A binder for this site on the DUF2384 domain-containing protein from Endobacter medicaginis faces two kinds of chemistry at once. The target's helices present small, nonpolar alanines and a glycine among leucines, while arginines, a lysine and acidic residues lie close by. The problem is to cover the nonpolar surface without stripping water from charges that then find no partner.

Target sequence: MSTPAASSDTPTDAESAAAVKAVLALMERWQLSDSQQCAVLGIDAAQLAEWRAGRVELRPVDARSLGLLLSIHRSLRMAFTDPERGYAWVRKPNEAFAGRSALNVMCEPGGLERVAAYLAAEIMIQ

Starting design, an 80-residue minibinder: MDDDEVIELFLKNPKDDVYFIALVFVREAVKKYREPGSGEDLEGYLEKYKEKLKDYLDEEEAELFSFLFRFIFREIERRR

The two are predicted to dock like this:
Amino acid sequence: MSTPAASSDTPTDAESAAAVKAVLALMERWQLSDSQQCAVLGIDAAQLAEWRAGRVELRPVDARSLGLLLSIHRSLRMAFTDPERGYAWVRKPNEAFAGRSALNVMCEPGGLERVAAYLAAEIMIQ
Amino acid sequence: MDDDEVIELFLKNPKDDVYFIALVFVREAVKKYREPGSGEDLEGYLEKYKEKLKDYLDEEEAELFSFLFRFIFREIERRR
Repeated sequence: MSTPAASSDTPTDAESAAAVKAVLALMERWQLSDSQQCAVLGIDAAQLAEWRAGRVELRPVDARSLGLLLSIHRSLRMAFTDPERGYAWVRKPNEAFAGRSALNVMCEPGGLERVAAYLAAEIMIQ
Repeated sequence: MDDDEVIELFLKNPKDDVYFIALVFVREAVKKYREPGSGEDLEGYLEKYKEKLKDYLDEEEAELFSFLFRFIFREIERRR
């Protein structure tokens, strides 16, 4: 089996597996239910089970969701010295989101982009 | 920021969150890659950077770093 030569746009299988593993661990630290993990990732329960088993195949939209989630985590780690405050922030009601939590927003279509952009602007990171 | 500064940032801020190490280095590496005069294509630069960090990142962290590098580089390029 030959994988097409990886362009700058396509992660390798090893890169994809590492990213999924990191995001699954992150979502456990955020204390997301399985349904919340599915909603945030934009995948169904069968796909989530495959990823947890280490069988990772990413659509371009999946790779983007993973990158946005890791970027959100990076922003929170930069903003809060104590990682637990960042994990808690995800569930806190937030006036920037009309009183909803960032988690509620992330469960909606386009929500990952909105939360990532909010954090980037708030802490001036790129 | 040059390579020595990136390594110094890592050493100054050791973390118990394994994902944080990769996250700290990747944005600075992307910024350095985009500086005028780099001349290197993305794949070559990525391999060189991973070699420089091999004593600090295990294999899985290096793969995560590579994933994030591609993502952040693409995001920055999309804004141009």

All structures and outcomes here are a model's predictions, plausible but untested by experiment. Each trial edits the best design so far, called the template, and is compared with it. Edits always refer to binder residues.

Trial 1 is Y19S/R70D. Binder Y19, on helix 2, grazes target A22, and binder R70, on helix 4, forms a salt bridge with target E15. The variant is predicted to bind far worse. It has no reliable pose, so its contacts are unknown, but an aspartate facing E15 would plausibly turn attraction into repulsion.

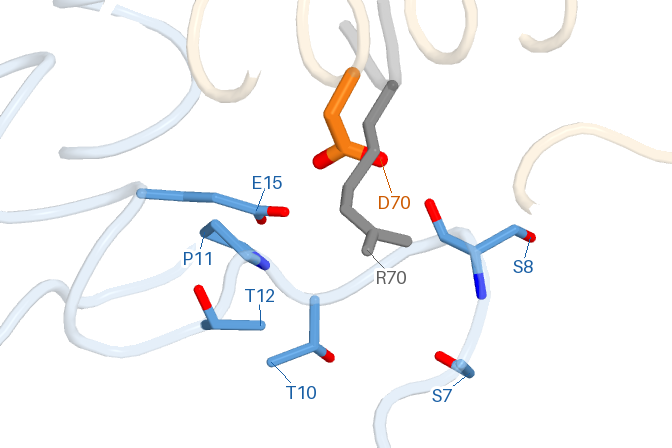
R70D near target T12 and E15, with the old side chain gray, the new one orange and target residues blue. In every panel, a dashed line is a polar contact in that particular model; a bond that most other predictions lack is treated as absent in the text.

Trial 2, D17I/R70N, replaces the binder's salt-bridge partners for target R77 and E15, respectively. The result is a large predicted loss, and the model cannot place the binder with confidence. No charge is reversed this time, so simply removing these ion pairs may be enough, though their separate costs are unknown.

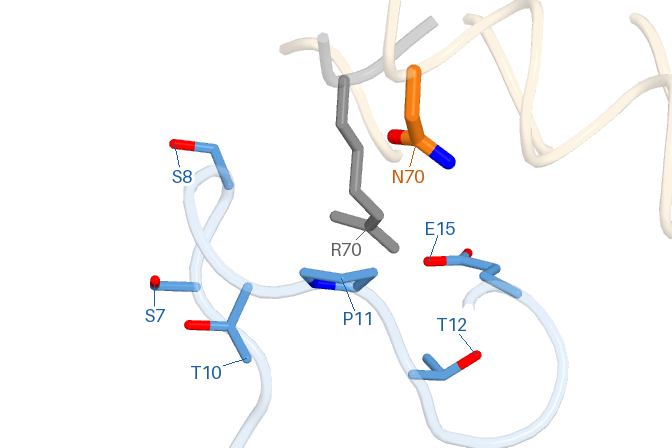
R70N beside target P11, T12 and E15.

Trial 3 is L23W/R74Y/E75T/R78T. Binder L23 rests against target R74, and the binder's own R74 against target D9. Binder E75 pairs with target R64, which also has the like charge of binder R78 nearby. The variant comes out far behind in the prediction, with no trustworthy pose. Crowding by tryptophan and the missing salt bridge are both possible causes.

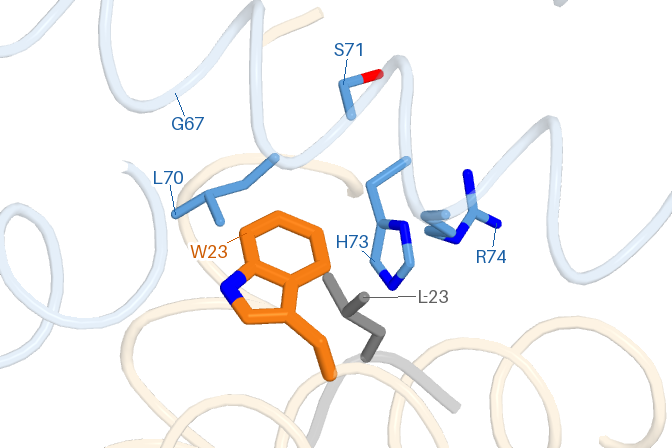
L23W with target L70, S71, H73 and R74.

Trial 4, E60D/L64F/F67Y/R74M, runs along helix 4. Binder E60 pairs with target K21, L64 covers target A18, A19 and A22, F67 nestles among target P11, E15, A19, A63, L66 and L70, and R74 touches target D9. The set is predicted to be strongly deleterious. No clear pose emerges; a hydroxyl in the largely nonpolar surroundings of F67, or extra bulk at 64, could be responsible.

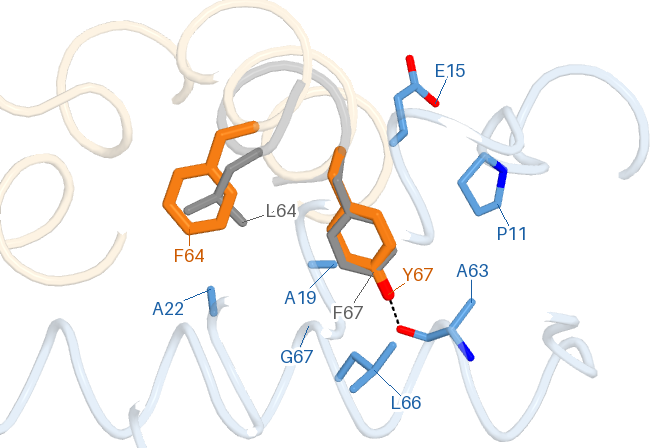
F67Y and L64F among target P11, A19, A22, A63 and L66.

Trial 5, L64F/E75Q, changes the leucine over the target's alanines and the glutamate paired with target R64. It is predicted to bind worse. F64 keeps target A18 and A22 and trades A19 for L70, Q75 makes no lasting contact, and binder F71 comes off target R64. The ring may seat the helix less well, or the lost salt bridge may loosen its end.

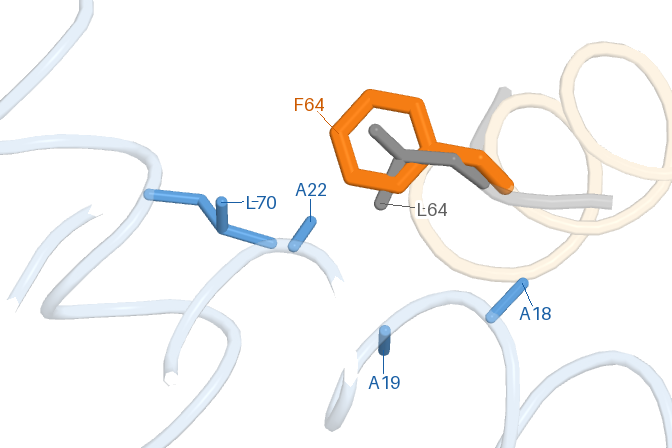
L64F against target A18, A19, A22 and L70.

Trial 6 is K31R/E60K/L64Q/F71M. Binder K31 has no steady contact, E60 and L64 meet target K21 and the alanines, and F71 lies across target R64, G67 and L68. A large predicted loss follows, without a dependable pose. Lysine facing lysine and an amide on a nonpolar patch are both likely costs, as is giving up the flat ring.

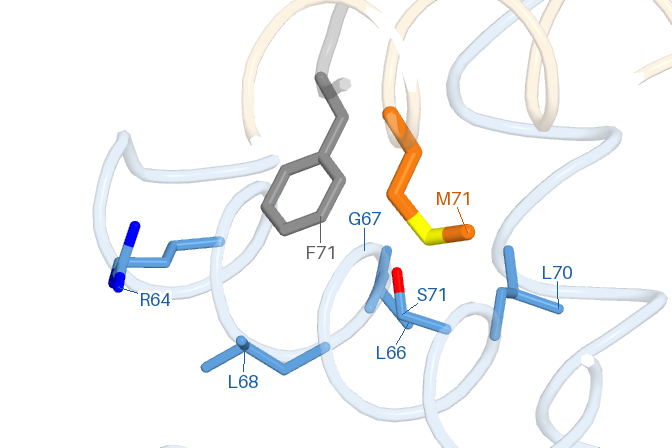
F71M over target R64, G67 and L68.

Trial 7, D17M/E43R/E60M/E75Q, replaces the acids paired with target R77, K21 and R64, along with binder E43, which brushes target S7 and S8. The design is predicted to bind far worse and cannot be placed reliably. The probable reason is lost charge complementarity with the target's basic residues.

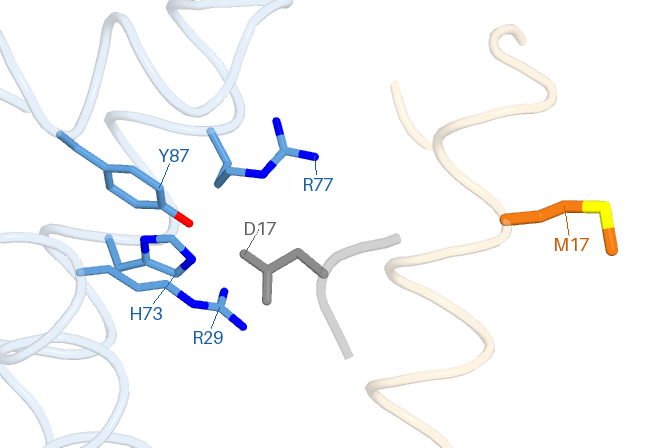
D17M near target H73, R77 and Y87.

Trial 8 is D16A/L23N. Binder D16 sits in a loop with no steady target contact, and L23 leans on target R74. The pair is predicted to bind better and becomes the template. A16 likewise makes no contact, while N23 hydrogen-bonds to target R74 and lies against it and M78. An amide can accept a hydrogen bond from arginine, as leucine cannot, though the loop edit may also contribute.

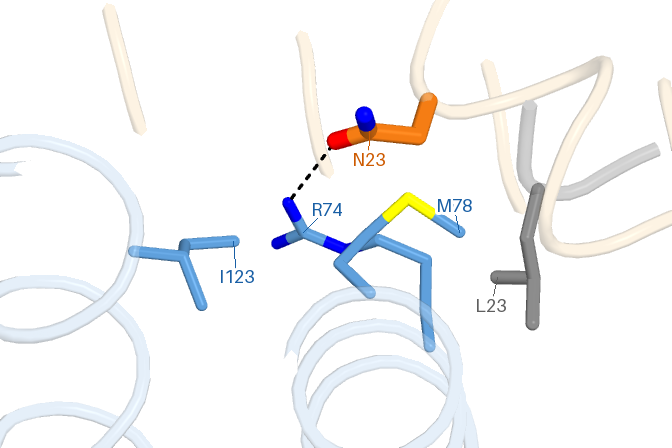
L23N with target R74, M78 and I123.

Trial 9 is Y19A/R74Q. In this template, binder Y19 lies against target L70, H73 and R74, while binder R74 hydrogen-bonds to target S8 and touches D9. The variant comes out behind in the prediction. Binder A19 reaches only target R74, and Q74 gives up target S8 while bonding to the backbone of D9. Either change could carry the cost.

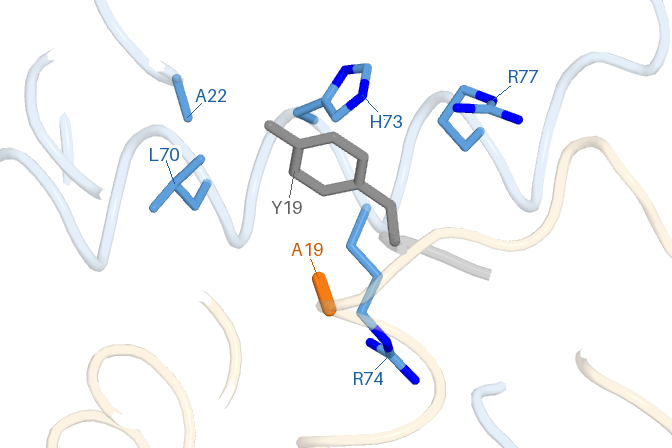
Y19A facing target L70, H73 and R74.

In trial 10, E43R/I72V, the old glutamate skims target S8 and the old isoleucine touches target R74. The edits are predicted to be deleterious. R43 only grazes target D9, forming no salt bridge, and V72 has no lasting contact. Valine is probably too short to reach the arginine.

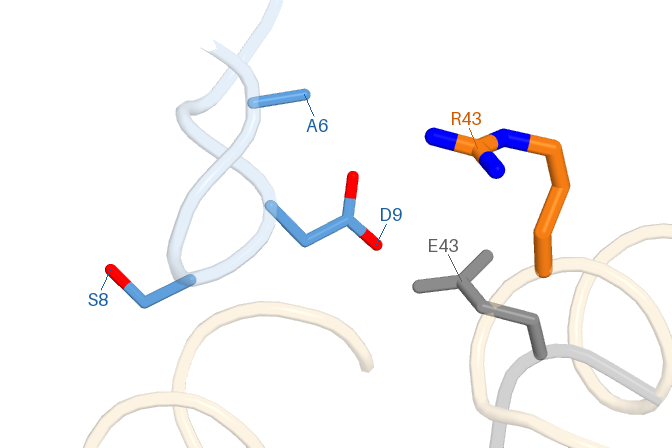
E43R near target A6, S8 and D9.

Trial 11, E60F/R79F, replaces the partner of target K21 and an arginine in faint contact with target A120. The predicted loss is large. The binder adopts another pose, with F60 against target A22, A25, L26, H73 and Y87 and F79 making no steady contact. The ring at 60 may favor a different nonpolar patch at the expense of the original fit.

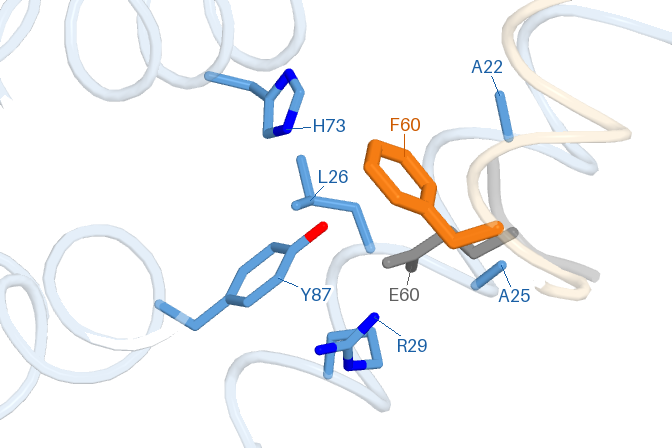
E60F among target A22, A25, L26, H73 and Y87.

Trial 12 is K15L/Y19H/F20L/E43K. Binder K15 bonds through its backbone to target R77 and touches T81, Y19 covers target L70, H73 and R74, F20 meets target M78, and E43 skims target S8. The variant is predicted to bind worse. L15 merely brushes target R77, H19 touches target S71 and R74, L20 shifts to that same arginine, and K43 is unengaged. A weaker hold on the target from R77 to T81 is a likely cause.

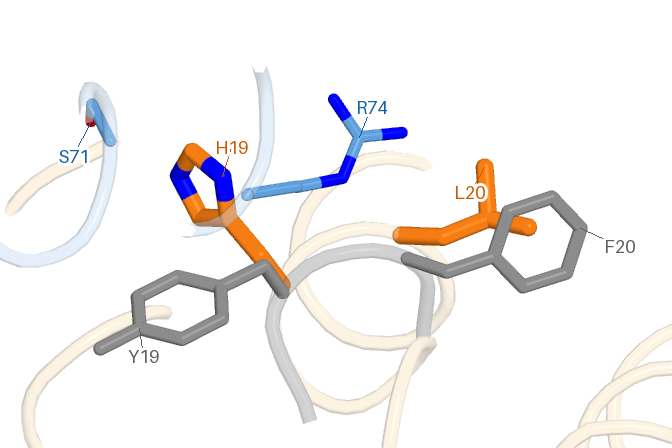
Y19H and F20L beside target S71 and R74.

Trial 13 is F20Y/E60I/L64M/R70N. Binder F20 touches target M78, L64 covers target A18, A22 and L70, and E60 and R70 pair with target K21 and E15. The set comes out far behind in the prediction. In a changed pose, Y20 loses contact, M64 keeps only target L70, N70 touches E15 without a salt bridge, and I60 occupies the patch that F60 found. Again, a hydrophobic residue at 60 seems to draw the binder out of register.

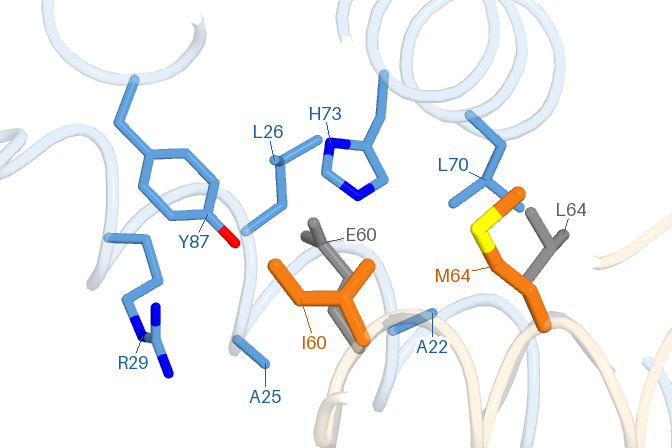
E60I and L64M with target A22, L26, L70 and Y87.

Trial 14 is L68Q/I72Y/R74E/R78A. Binder L68 touches target L70, I72 touches target R74, binder R74 engages target S8 and D9, and R78 sits near target R64. This is a predicted gain, and all four edits enter the template. Q68 keeps target L70 and hydrogen-bonds to the backbone of G67, Y72 hydrogen-bonds to target S71 and R74, and binder K15 gains a bond to the backbone of target M78. A78 makes no contact. The new bonds and relief of repulsion with R64 probably outweigh placing E74 near the like charge of target D9.

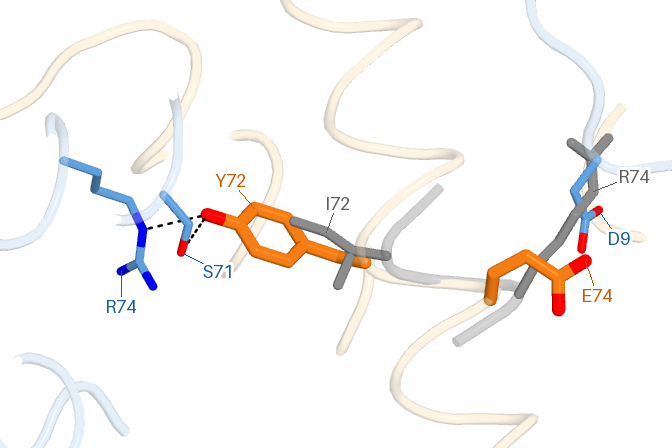
R74E and I72Y with target D9, S71 and R74.

Trial 15, L64F/S66E, changes the leucine on target A18 and A22 and the serine against target E15. It is predicted to be strongly deleterious, leaving no credible pose. E66 would put another acid beside E15, where binder E63 already sits, and phenylalanine may fit poorly over the alanines.

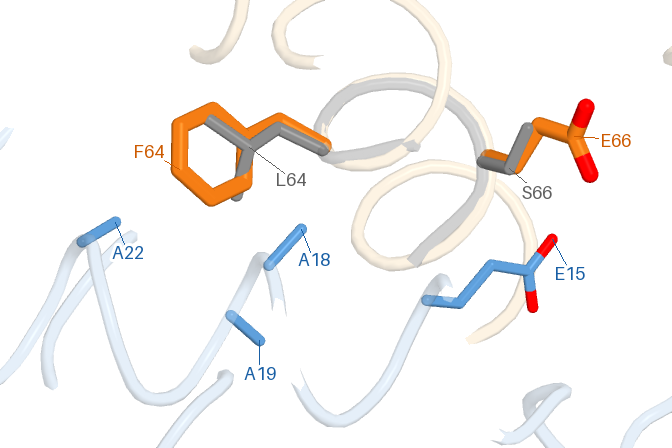
L64F and S66E along target E15, A18, A19 and A22.

Trial 16 is N23H/F71V. Binder N23 now simply rests on target R74, and F71 spans target R64, G67 and L68. The variant is predicted to bind far worse. H23 hardly reaches R74, V71 only skims target A63 and G67, and the bonds from binder Q68 to target G67 and from Y72 to target R74 disappear. Glycine leaves a flat surface that a ring can cover, and valine probably cannot fill that space or support its neighbors.

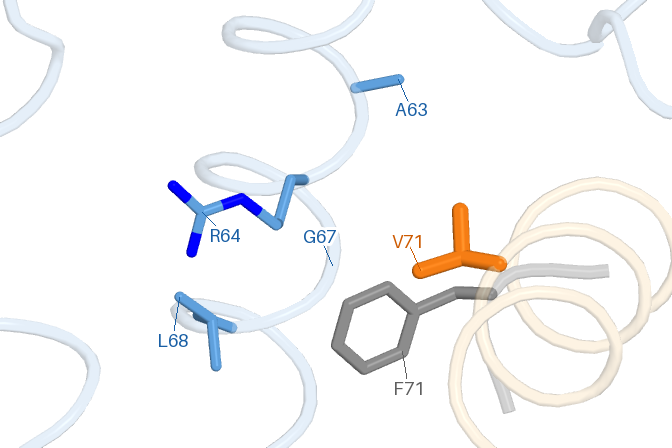
F71V over target A63, R64, G67 and L68.

Trial 17 is F20W/I76L. Binder F20 lies against target R74 and M78, while I76 has no steady target contact. The pair comes out ahead in the prediction and is carried forward. W20 touches the same residues and L76 remains uninvolved, so the contacts alone do not explain the result. The broader indole may cover the arginine and methionine more fully.

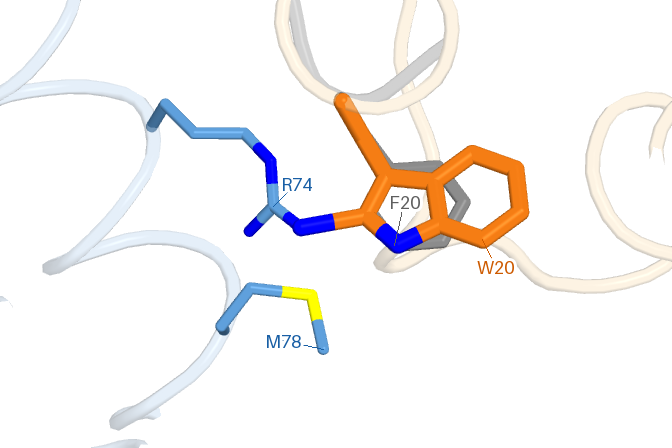
F20W against target R74 and M78.

Trial 18, A16D/Y19G, changes a loop alanine with no target contact and the tyrosine on target L70, H73 and R74. The outcome is a predicted loss. D16 forms a salt bridge with target R77, G19 scarcely touches target R74, and binder Y72 settles against that arginine. However, binder K15 loses its hold on target M78, and Q68 its bond to target G67. The new ion pair may pull the loop from a better arrangement.

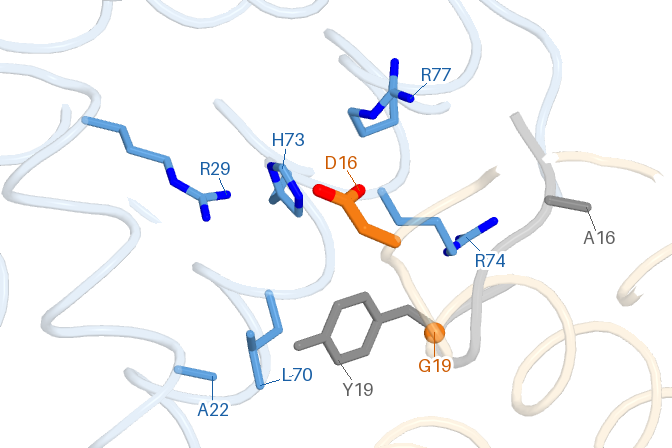
Y19G and A16D near target L70, H73, R74 and R77.

Trial 19, Y19G/S66A, removes the same tyrosine and trims the serine on target E15. It is predicted to be roughly neutral. G19 grazes target R74, A66 stays on E15, and binder L64 gains target L70. Binder Q68 and Y72 lose their bonds to target G67 and S71, and F71 leaves target R64. The contacts do not readily explain the tie. Unless S66A compensates, the tyrosine is dispensable here, which points to A16D as the likelier cost in trial 18. The template is unchanged.

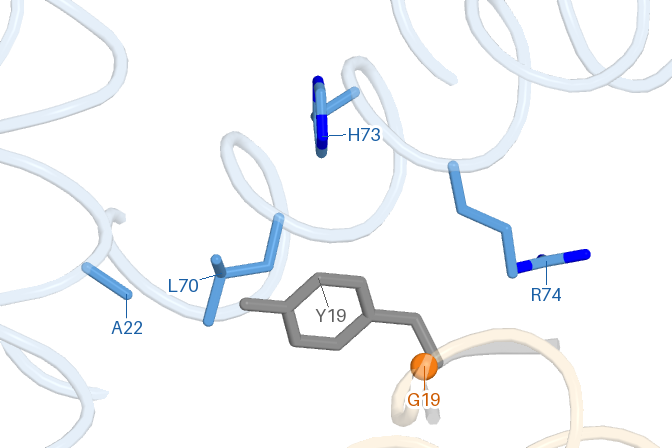
Y19G facing target A22, L70, H73 and R74.

The best design is that of trial 17. It carries D16A/F20W/L23N/L68Q/I72Y/R74E/I76L/R78A and is predicted to bind far better than the start, with a confidently modelled interface.

Final sequence: MDDDEVIELFLKNPKADVYWIANVFVREAVKKYREPGSGEDLEGYLEKYKEKLKDYLDEEEAELFSFQFRFYFEELEARR

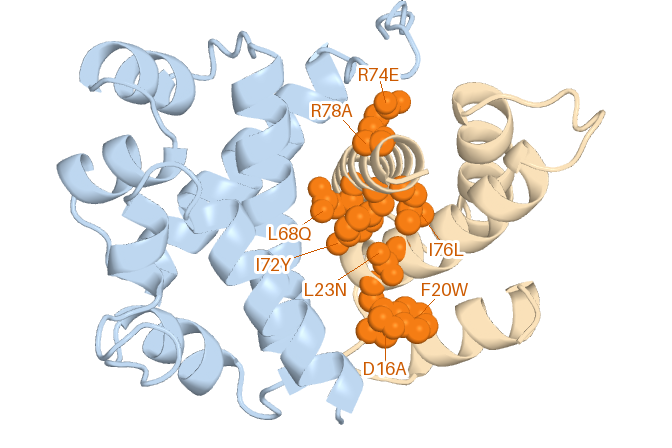
The final complex, with the target pale blue, the binder pale orange and side chains that differ from the start as orange spheres.

Because every trial combines edits, the preferences of single positions are inferences. The predictions favor a nonpolar center on binder helix 4: leucine at 64 over target A18 and A22, phenylalanine at 67 among target A19, A63, L66 and L70, and phenylalanine at 71 across target G67. Around it they favor complementary charges, with binder E60, R70 and E75 facing target K21, E15 and R64. Side chains that both pack and hydrogen-bond suit the adjoining surface, as binder Q68 does at the backbone of target G67 and Y72 at target S71.

On helix 2 and the loop before it, the predictions favor a large aromatic at 20 against target R74 and M78, with binder K15 holding target M78 and T81. Alanine at 16 and asparagine at 23 are favored as a pair, although neither makes a steady contact in the final model. Binder positions 19 and 74 appear more forgiving, depending on the accompanying edits. The changes to avoid, by these predictions, are a hydrophobic residue at 60, a bulkier or polar one at 64, an acid at 66, and loss of the arginine at 70 or the ring at 71.